The target was a WXG100 family type VII secretion target from Nocardiaceae.

Target sequence: MRKQMTQSRCAYRFSTLSESEAEFAVELDGLQTLATRLDGLIESIDRNVAELSAQAASVRSYWTGEAADAYTERHLAWHAAVSELTDEIFNVQARLRNAHHQYSDAVATNLRMLGRG

Starting antibody Fv, numbered sequentially along VH and along VL: VH: EVQLVESGGGLVQPGGSLRLSCVASGFTFGYYKLNWVRQAPGKGLEWLSYILELSDRKYYADSVKGRFTISRDNAKNSMYLQMNSLRAEDTAVYYCVRKKRYFGLRIYISYFDSWGQGTLVTVSS VL: DIVMTQSPLSLPVTPGEPASISCRSSQSLYFSRNAFLDWYLQKPGQSPQLLIYLASNRASGVPDRFSGSGSGTDFTLKISRVEAEDVGVYYCMQSFDLYTFGQGTRLEIK

Backbone model:
């Protein structure tokens, strides 16, 4: 472990772990941190989409005709494109969550096979 | 009123093909992701597939991947399920299902807010 | 794939009494302060309808005698006082990674 600190500061965080177990724990924490940051991005996009869609609906309450219909078509295409982007970001998060789960399962399985439970 | 009406179910032999249709009304079709869910007689619900708003991304359950193809035609307010290489275990009622659209809601809210009445597919010799 | 396990699979209930249905997932459904677990009711001869989303939020028009709770892998749907109209099959569904339904719990009036 690169963080070779005194037992009173950092060592108790990792004092009971081997170096490879500590590296696995750090990698799992990294995956969780990335997934959490992607969640913040999804929330930001969702809020902005909701605000712009409400504004688009408000505009249509008093604006009609061919130009207004063209605006609605463009807004629909924009909404669909952004909605698809955020679906893909969510799927990336799902892959990260599944990788975290599978990695934890593989470690547990290897420990059982080696007699570590 | 939101309506989803499935059609195209029927009796088909194993190894055969069938195409299901879902016609939608009462909402702006192009704003919504759509799904197929099935229910074998006397059994539980099984999600099969969903398709994004622009038809460019499609997702499948492992049980049907490679055999079933989802598609949509937004100009016709319609979604389809092409089913090939049918097996006896594909016998079920097939539902067209709309995923909740987030309009001020979080994008990862993923529940199914409208269901059709279903169409029965029977795969039997 | 995430496996969803419901219990009991059959639930006879006396009208006016409470009912409780459990749903367990093979992995955590909790992410970003949300539990990706929904509850549906399929009444006899009908298509499924949403009851609860994100573990604990009642859908529009759902009576407040229905409540959902839980996080992680263990979830519960409660009906404080069962009524005759509550008869049907209850399904949990995970939306953490694609979608998977539980086996269903048939609620019947005895």
């Amino acid at each position: 472990m690169r963080k070779q600190m005194t037992q009173s500061r950092c060592a108790y965080r990792f004092s009971t772990l081997s170096e490879s177990e500590a590296e696995f724990a750090v990698e799992l924490d990294g995956l969780q941190t990335l997934a959490t940051r992607l969640d913040g991005l999804i929330e930001s996009i969702d809020r902005n989409v909701a605000e712009l869609s409400a504004q688009a609906a408000s505009v249509r309450s008093y604006w009609t005709g061919e130009a207004a219909d063209a605006y609605t078509e463009r807004h629909l295409a924009w909404h669909a494109a952004v909605s698809e982007l955020t679906d893909e970001i969510f799927n990336v998060q799902a892959r990260l969550r599944n990788a975290h789960h599978q990695y934890s399962d593989a470690v547990a399985t290897n420990l059982r096979m080696l007699g570590r439970g | 009123e939101v309506q989803l009406v499935e059609s195209g179910g029927g009796l088909v032999q194993p190894g055969g093909s069938l195409r299901l249709s879902c016609v939608a009304s009462g909402f702006t079709f192009g704003y919504y992701k759509l799904n197929w869910v099935r229910q074998a007689p006397g059994k539980g619900l099984e999600w099969l597939s969903y398709i994004l708003e622009l038809s460019d991304r499609k997702y499948y359950a492992d049980s049907v991947k490679g055999r079933f193809t989802i598609s949509r035609d937004n100009a016709k307010n319609s979604m389809y399920l092409q089913m090939n290489s049918l097996r006896a275990e594909d016998t079920a009622v097939y539902y067209c299902v709309r995923k909740k659209r987030y309009f001020g809601l979080r994008i990862y809210i993923s529940y199914f807010d409208s269901w059709g009445q279903g169409t029965l597919v029977t795969v039997s010799s | 794939d995430i496996v969803m396990t419901q219990s009991p699979l059959s639930l006879p209930v006396t009208p006016g009494e409470p009912a409780s249905i459990s749903c367990r997932s093979s992995q955590s459904l909790y992410f970003s302060r949300n539990a990706f677990l929904d509850w549906y009711l399929q009444k006899p001869g009908q298509s499924p309808q949403l009851l609860i989303y994100l573990a604990s939020n009642r859908a529009s028009g759902v009576p407040d005698r229905f409540s959902g709770s839980g996080s992680g892998t263990d979830f519960t749907l409660k009906i404080s006082r069962v009524e005759a109209e509550d008869v049907g099959v209850y399904y949990c569904m995970q939306s953490f990674d694609l979608y998977t339904f539980g086996q269903g719990t048939r609620l019947e009036i005895k």

All structures and binding effects described here were computed, not measured.

## Step 1: VL position 96

With VL F96→Y in CDR-L3, the predicted result was a large improvement in binding. The phenylalanine had rested against target R97 and hydrogen-bonded to it through the backbone. The tyrosine lay against target F90 and A94 and hydrogen-bonded to Q93. Keeping the ring while adding a polar tip probably suited this partly hydrophobic, partly polar surface, although contacts also changed elsewhere. The variant became the parent.

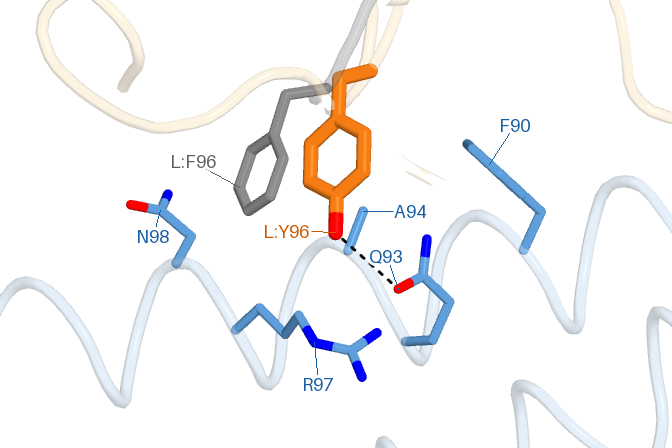
VL F96→Y with target F90, Q93, A94, R97 and N98, showing the old side chain in gray, the new one in orange and target residues in blue. Each close-up shows one of several predicted models, with close polar atoms joined by dashes; a bond that most other predictions lack is treated as absent in the text.

## Step 2: VH position 103

VH F103→Y in CDR-H3 left the Fv a much weaker predicted binder. The phenylalanine had contacted target L76 and H79 and made a backbone hydrogen bond to target S53. The variant could not be placed reliably, so its contacts were unknown. The added hydroxyl may have been hard to accommodate there. The parent was kept.

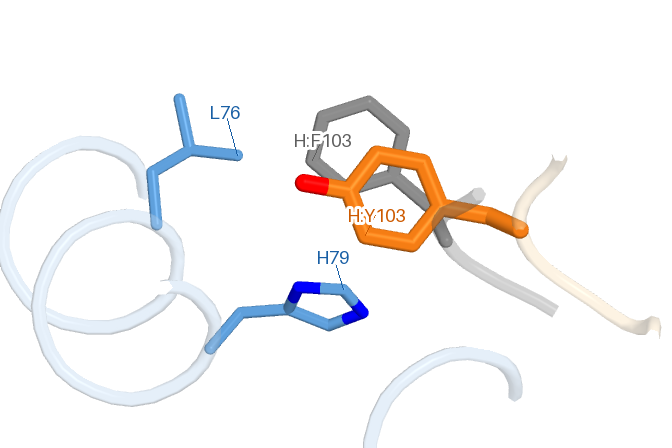
VH F103→Y laid onto the parent's pose, with target L76 and H79.

## Step 3: VL positions 27 and 97

The computed outcome of VL Q27→N/D97→S was a loss of binding. In CDR-L1, N27 preserved the glutamine's contact with target H101 and hydrogen-bonded to target N98. In CDR-L3, D97 had formed a salt bridge with target R95 and a hydrogen bond with N98, whereas serine only grazed target A94. Losing the carboxylate was a plausible cause, but neither swap was tested alone, and both were dropped.

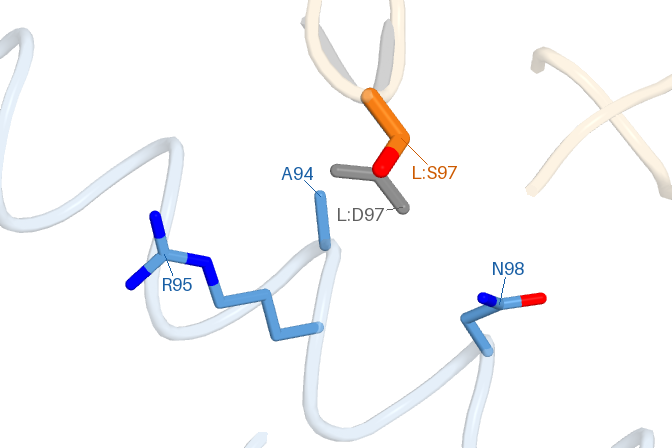
VL D97→S with target A94, R95 and N98.

## Step 4: VH position 33 and VL position 34

Computed against the parent, VH K33→Q/VL N34→R was positive for binding. In CDR-H1, K33 had hydrogen-bonded to target S83 and touched D87, while glutamine made only slight contact with D87. In CDR-L1, N34 had lacked a stable partner, but the longer, positive arginine formed a salt bridge with target D39. That bridge may have helped, though the pose also shifted and the swaps could not be credited separately. Both were carried forward.

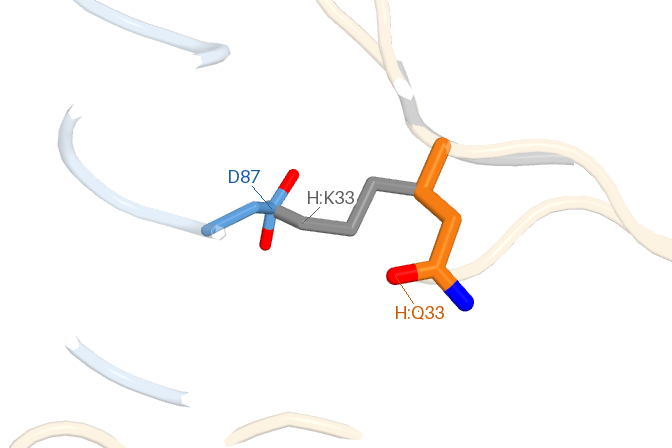
VH K33→Q with target D87, the old binder laid onto the new pose.

## Step 5: VH positions 53 and 107

For VH E53→P/I107→K, the model expected binding to fall. Proline in CDR-H2 kept the glutamate's contacts with target S83 and E84 and removed a negative charge near target E84 and D87. In CDR-H3, I107 had leaned on target D39, but lysine found no lasting contact despite its complementary charge. That lost contact may have mattered. The parent stayed.

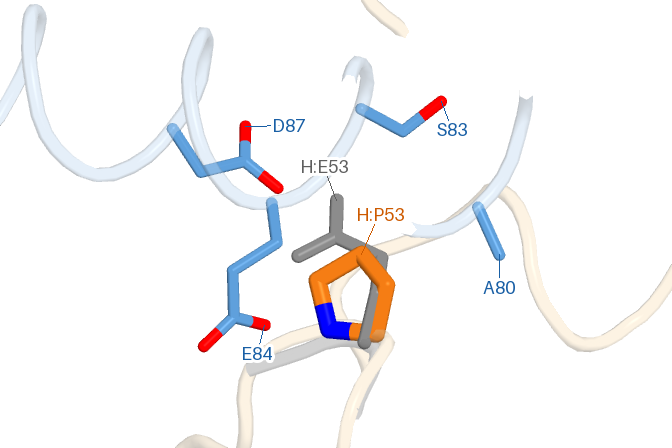
VH E53→P with target A80, S83, E84 and D87.

## Step 6: VH positions 30 and 53

The VH G30→A/E53→P variant's predicted binding roughly matched the parent's. Position 30 in CDR-H1 only brushed target A80 with either residue, and P53 again touched target S83 and E84. Relieving the like-charge pairing brought no net benefit, and this result pointed tentatively to VH I107→K as the liability in step 5. Neither swap was kept.

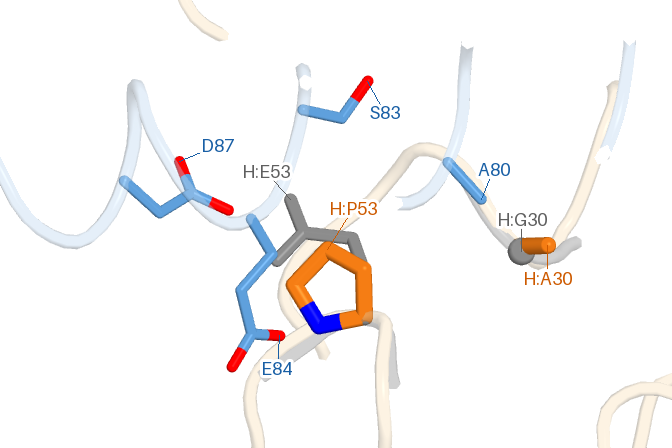
VH G30→A/E53→P with target A80, S83, E84 and D87.

## Step 7: VL position 95

VL S95→V in CDR-L3 produced essentially no change in predicted binding. The serine's backbone hydrogen bond to target R97 disappeared, and valine made marginal contact with target F90. Meanwhile VH Y59 gained a hydrogen bond to target N91, which may have compensated. The parent was retained.

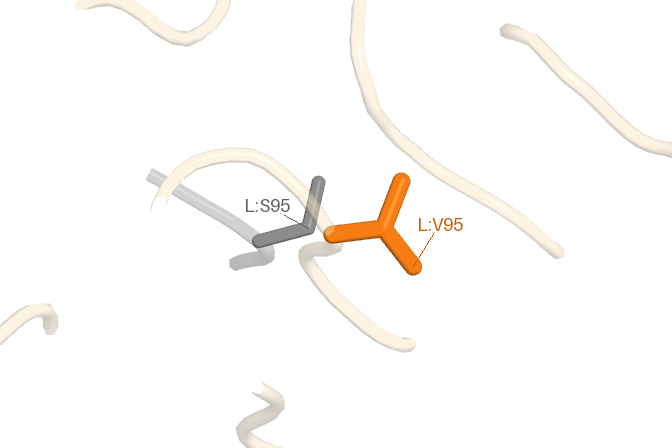
VL S95→V, with no target residue close enough to be drawn.

## Step 8: VH position 53 and VL position 36

VH E53→P/VL F36→Y left the Fv a weaker predicted binder. P53 made the same contacts as before. In CDR-L1, Y36 kept the phenylalanine's contact with target R97 and added a hydrogen bond to it, but VH K99 lost its salt bridge with target D87. The new bond perhaps could not repay that loss, though which swap caused it was unresolved. Both were discarded.

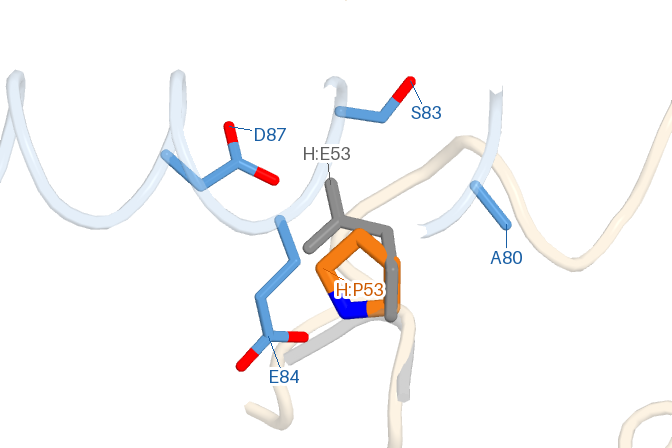
VH E53→P with target A80, S83, E84 and D87.

## Step 9: VH position 50 and VL position 95

The modelled outcome of VH Y50→T/VL S95→H was reduced binding. Y50 in CDR-H2 had hydrogen-bonded to target N91, and threonine was presumably too short to reach. H95, like valine earlier, gave up the backbone bond to target R97 and only skimmed F90. VH Y59 again bonded to N91, but VL D97 lost close packing with target N98. Either swap could have been responsible, and the parent stayed.

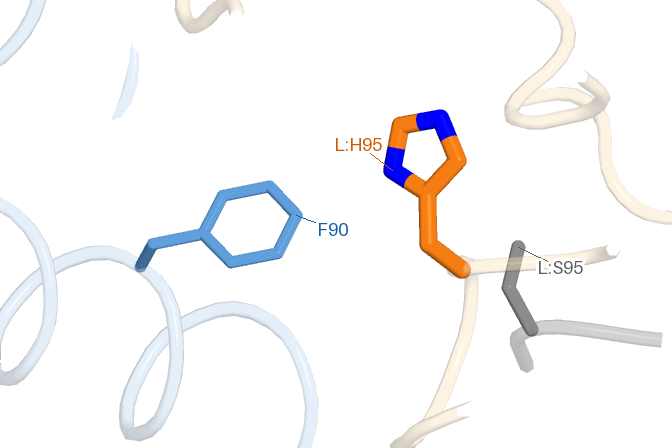
VL S95→H with target F90.

## Step 10: VH position 52

Computed against the parent, VH L52→A in CDR-H2 was strongly negative for binding. The leucine had lain against target E84 and E88, and the alanine variant yielded no trustworthy pose. Glutamates have nonpolar stems, and leucine probably covered these in a way a methyl group could not. The swap was rejected.

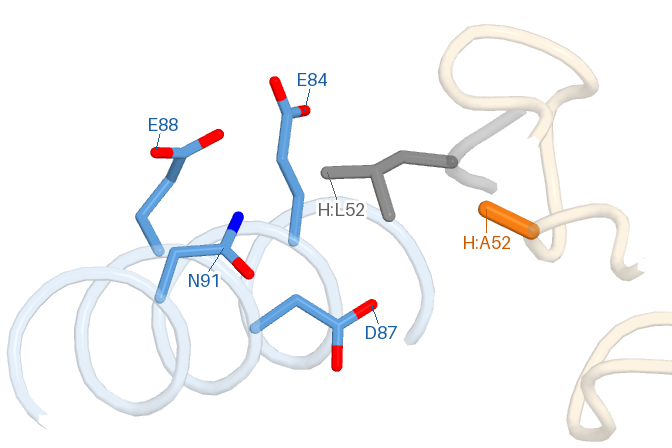
VH L52→A with target E84, D87, E88 and N91.

## Step 11: VH position 50 and VL position 34

For VH Y50→R/VL R34→L, binding was expected to decline. R50 traded the tyrosine's hydrogen bond to target N91 for a salt bridge with target D87. L34 lost the bridge to target D39 and had no stable contact. Because VH K99 already paired with D87 in the parent, another cation there may have been worth less than the link to D39. Neither swap was adopted.

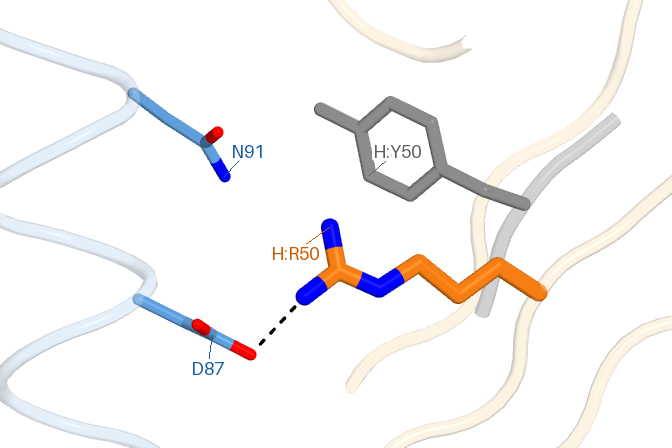
VH Y50→R with target D87 and N91.

## Step 12: VH position 109 and VL position 32

The VH I109→T/VL S32→A variant outperformed the parent in predicted binding. In CDR-H3, I109 had made no persistent contact, and threonine just reached target F90. In CDR-L1, alanine gave up the serine's hydrogen bond to target T36 and lightly touched Q32 and T36. Elsewhere, VH Y108 exchanged target T86 and F90 for E43, and VL Y96 gained target N98. The swapped residues' own contacts did not explain the gain. The variant became the parent.

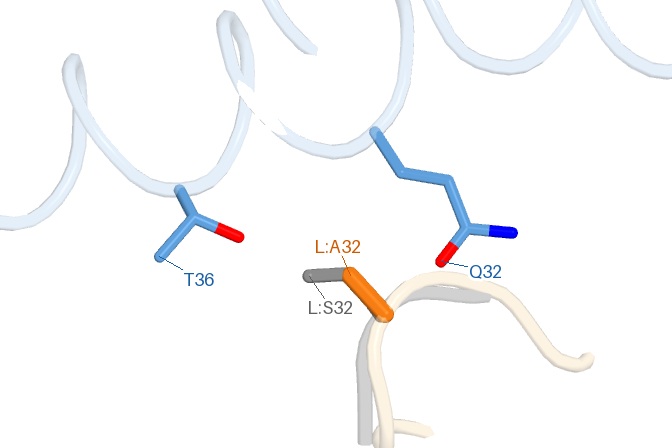
VL S32→A with target Q32 and T36.

## Step 13: VH position 56

With VH D56→A in CDR-H2, the predicted result was a large loss of binding. The aspartate had sat near the like-charged target E84, and alanine made no regular contact. Further away, VH R101 lost its hydrogen bond to target S83 and its contact with F90, and VH F103 left target I42. Local charge did not account for this outcome; D56 may instead have supported the loop's shape. The parent was kept.

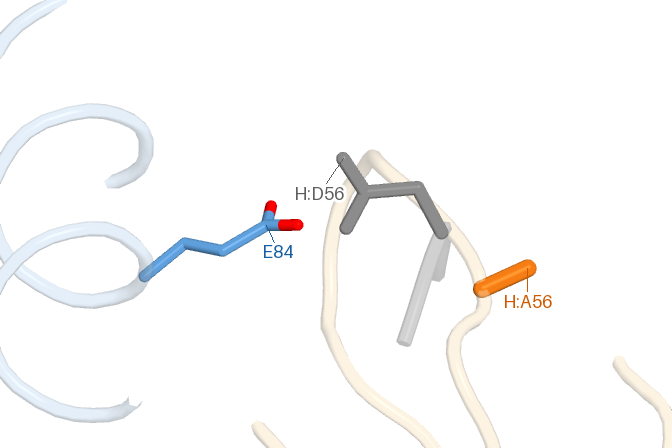
VH D56→A with target E84.

## Step 14: VH position 30 and VL position 95

VH G30→A/VL S95→G left the Fv a far weaker predicted binder. A30 lost the glycine's faint contact with target A80, and G95 lost the backbone bond to target R97, only grazing F90. The pose shifted, and VH Y31 no longer hydrogen-bonded to target H79. Since VH G30→A had been tolerated in step 6, added flexibility in CDR-L3 was a possible cause. Both swaps were dropped.

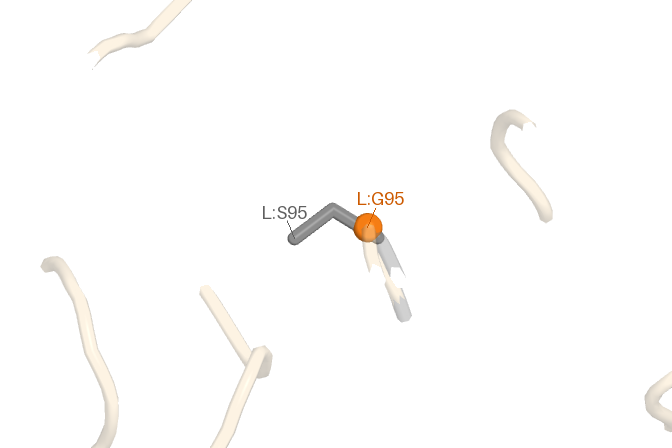
VL S95→G, the old binder laid onto the new pose, with no target residue close enough to be drawn.

## Final design

The best design came from step 12 and carried VH K33→Q/I109→T and VL S32→A/N34→R/F96→Y. It was predicted to bind far better than the start, with a confidently modelled interface.

Final sequence: VH: EVQLVESGGGLVQPGGSLRLSCVASGFTFGYYQLNWVRQAPGKGLEWLSYILELSDRKYYADSVKGRFTISRDNAKNSMYLQMNSLRAEDTAVYYCVRKKRYFGLRIYTSYFDSWGQGTLVTVSS VL: DIVMTQSPLSLPVTPGEPASISCRSSQSLYFARRAFLDWYLQKPGQSPQLLIYLASNRASGVPDRFSGSGSGTDFTLKISRVEAEDVGVYYCMQSYDLYTFGQGTRLEIK

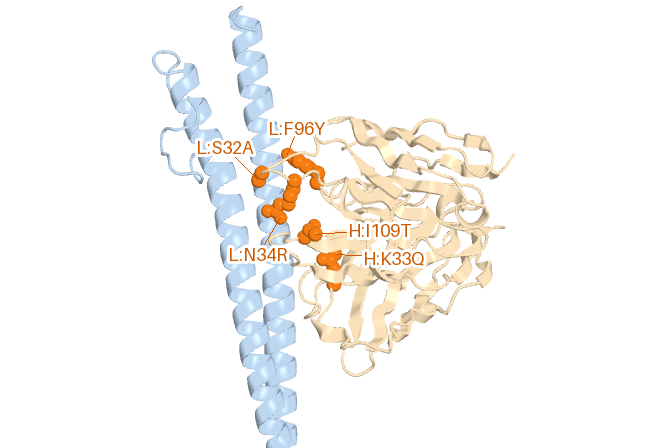
The final complex, with the target in pale blue, the binder in pale orange and side chains that differ from the start as orange spheres.

## What the target favored

The predictions favored positive side chains facing this helical target's acidic residues: VL R34 at D39, VH R57 at E88, and VH K99 and R101 at D87. They also favored bulky nonpolar or aromatic cover, with VH L52 and L54 against target E84, VH Y31 across target L76, H79 and A80, and VH F103 and Y108 around target I42.

Target R97 was met by the rings of VL F31, F36 and Y96 and by backbone hydrogen bonds from CDR-L3. Tyrosine was preferred to phenylalanine at VL 96, although its initial bond to target Q93 did not persist. VH Y50 and VL D97 supplied hydrogen bonds to target N91 and N98, respectively, and were replaced only in paired swaps that lowered predicted binding.

The predictions argued most clearly against alanine at VH 52 or 56 and tyrosine at VH 103. With less certainty, they disfavored lysine at VH 107, leucine at VL 34 and glycine at VL 95. Removing a like charge or adding a hydrogen bond did not reliably help, so such swaps were best judged together with the contacts they disturbed elsewhere.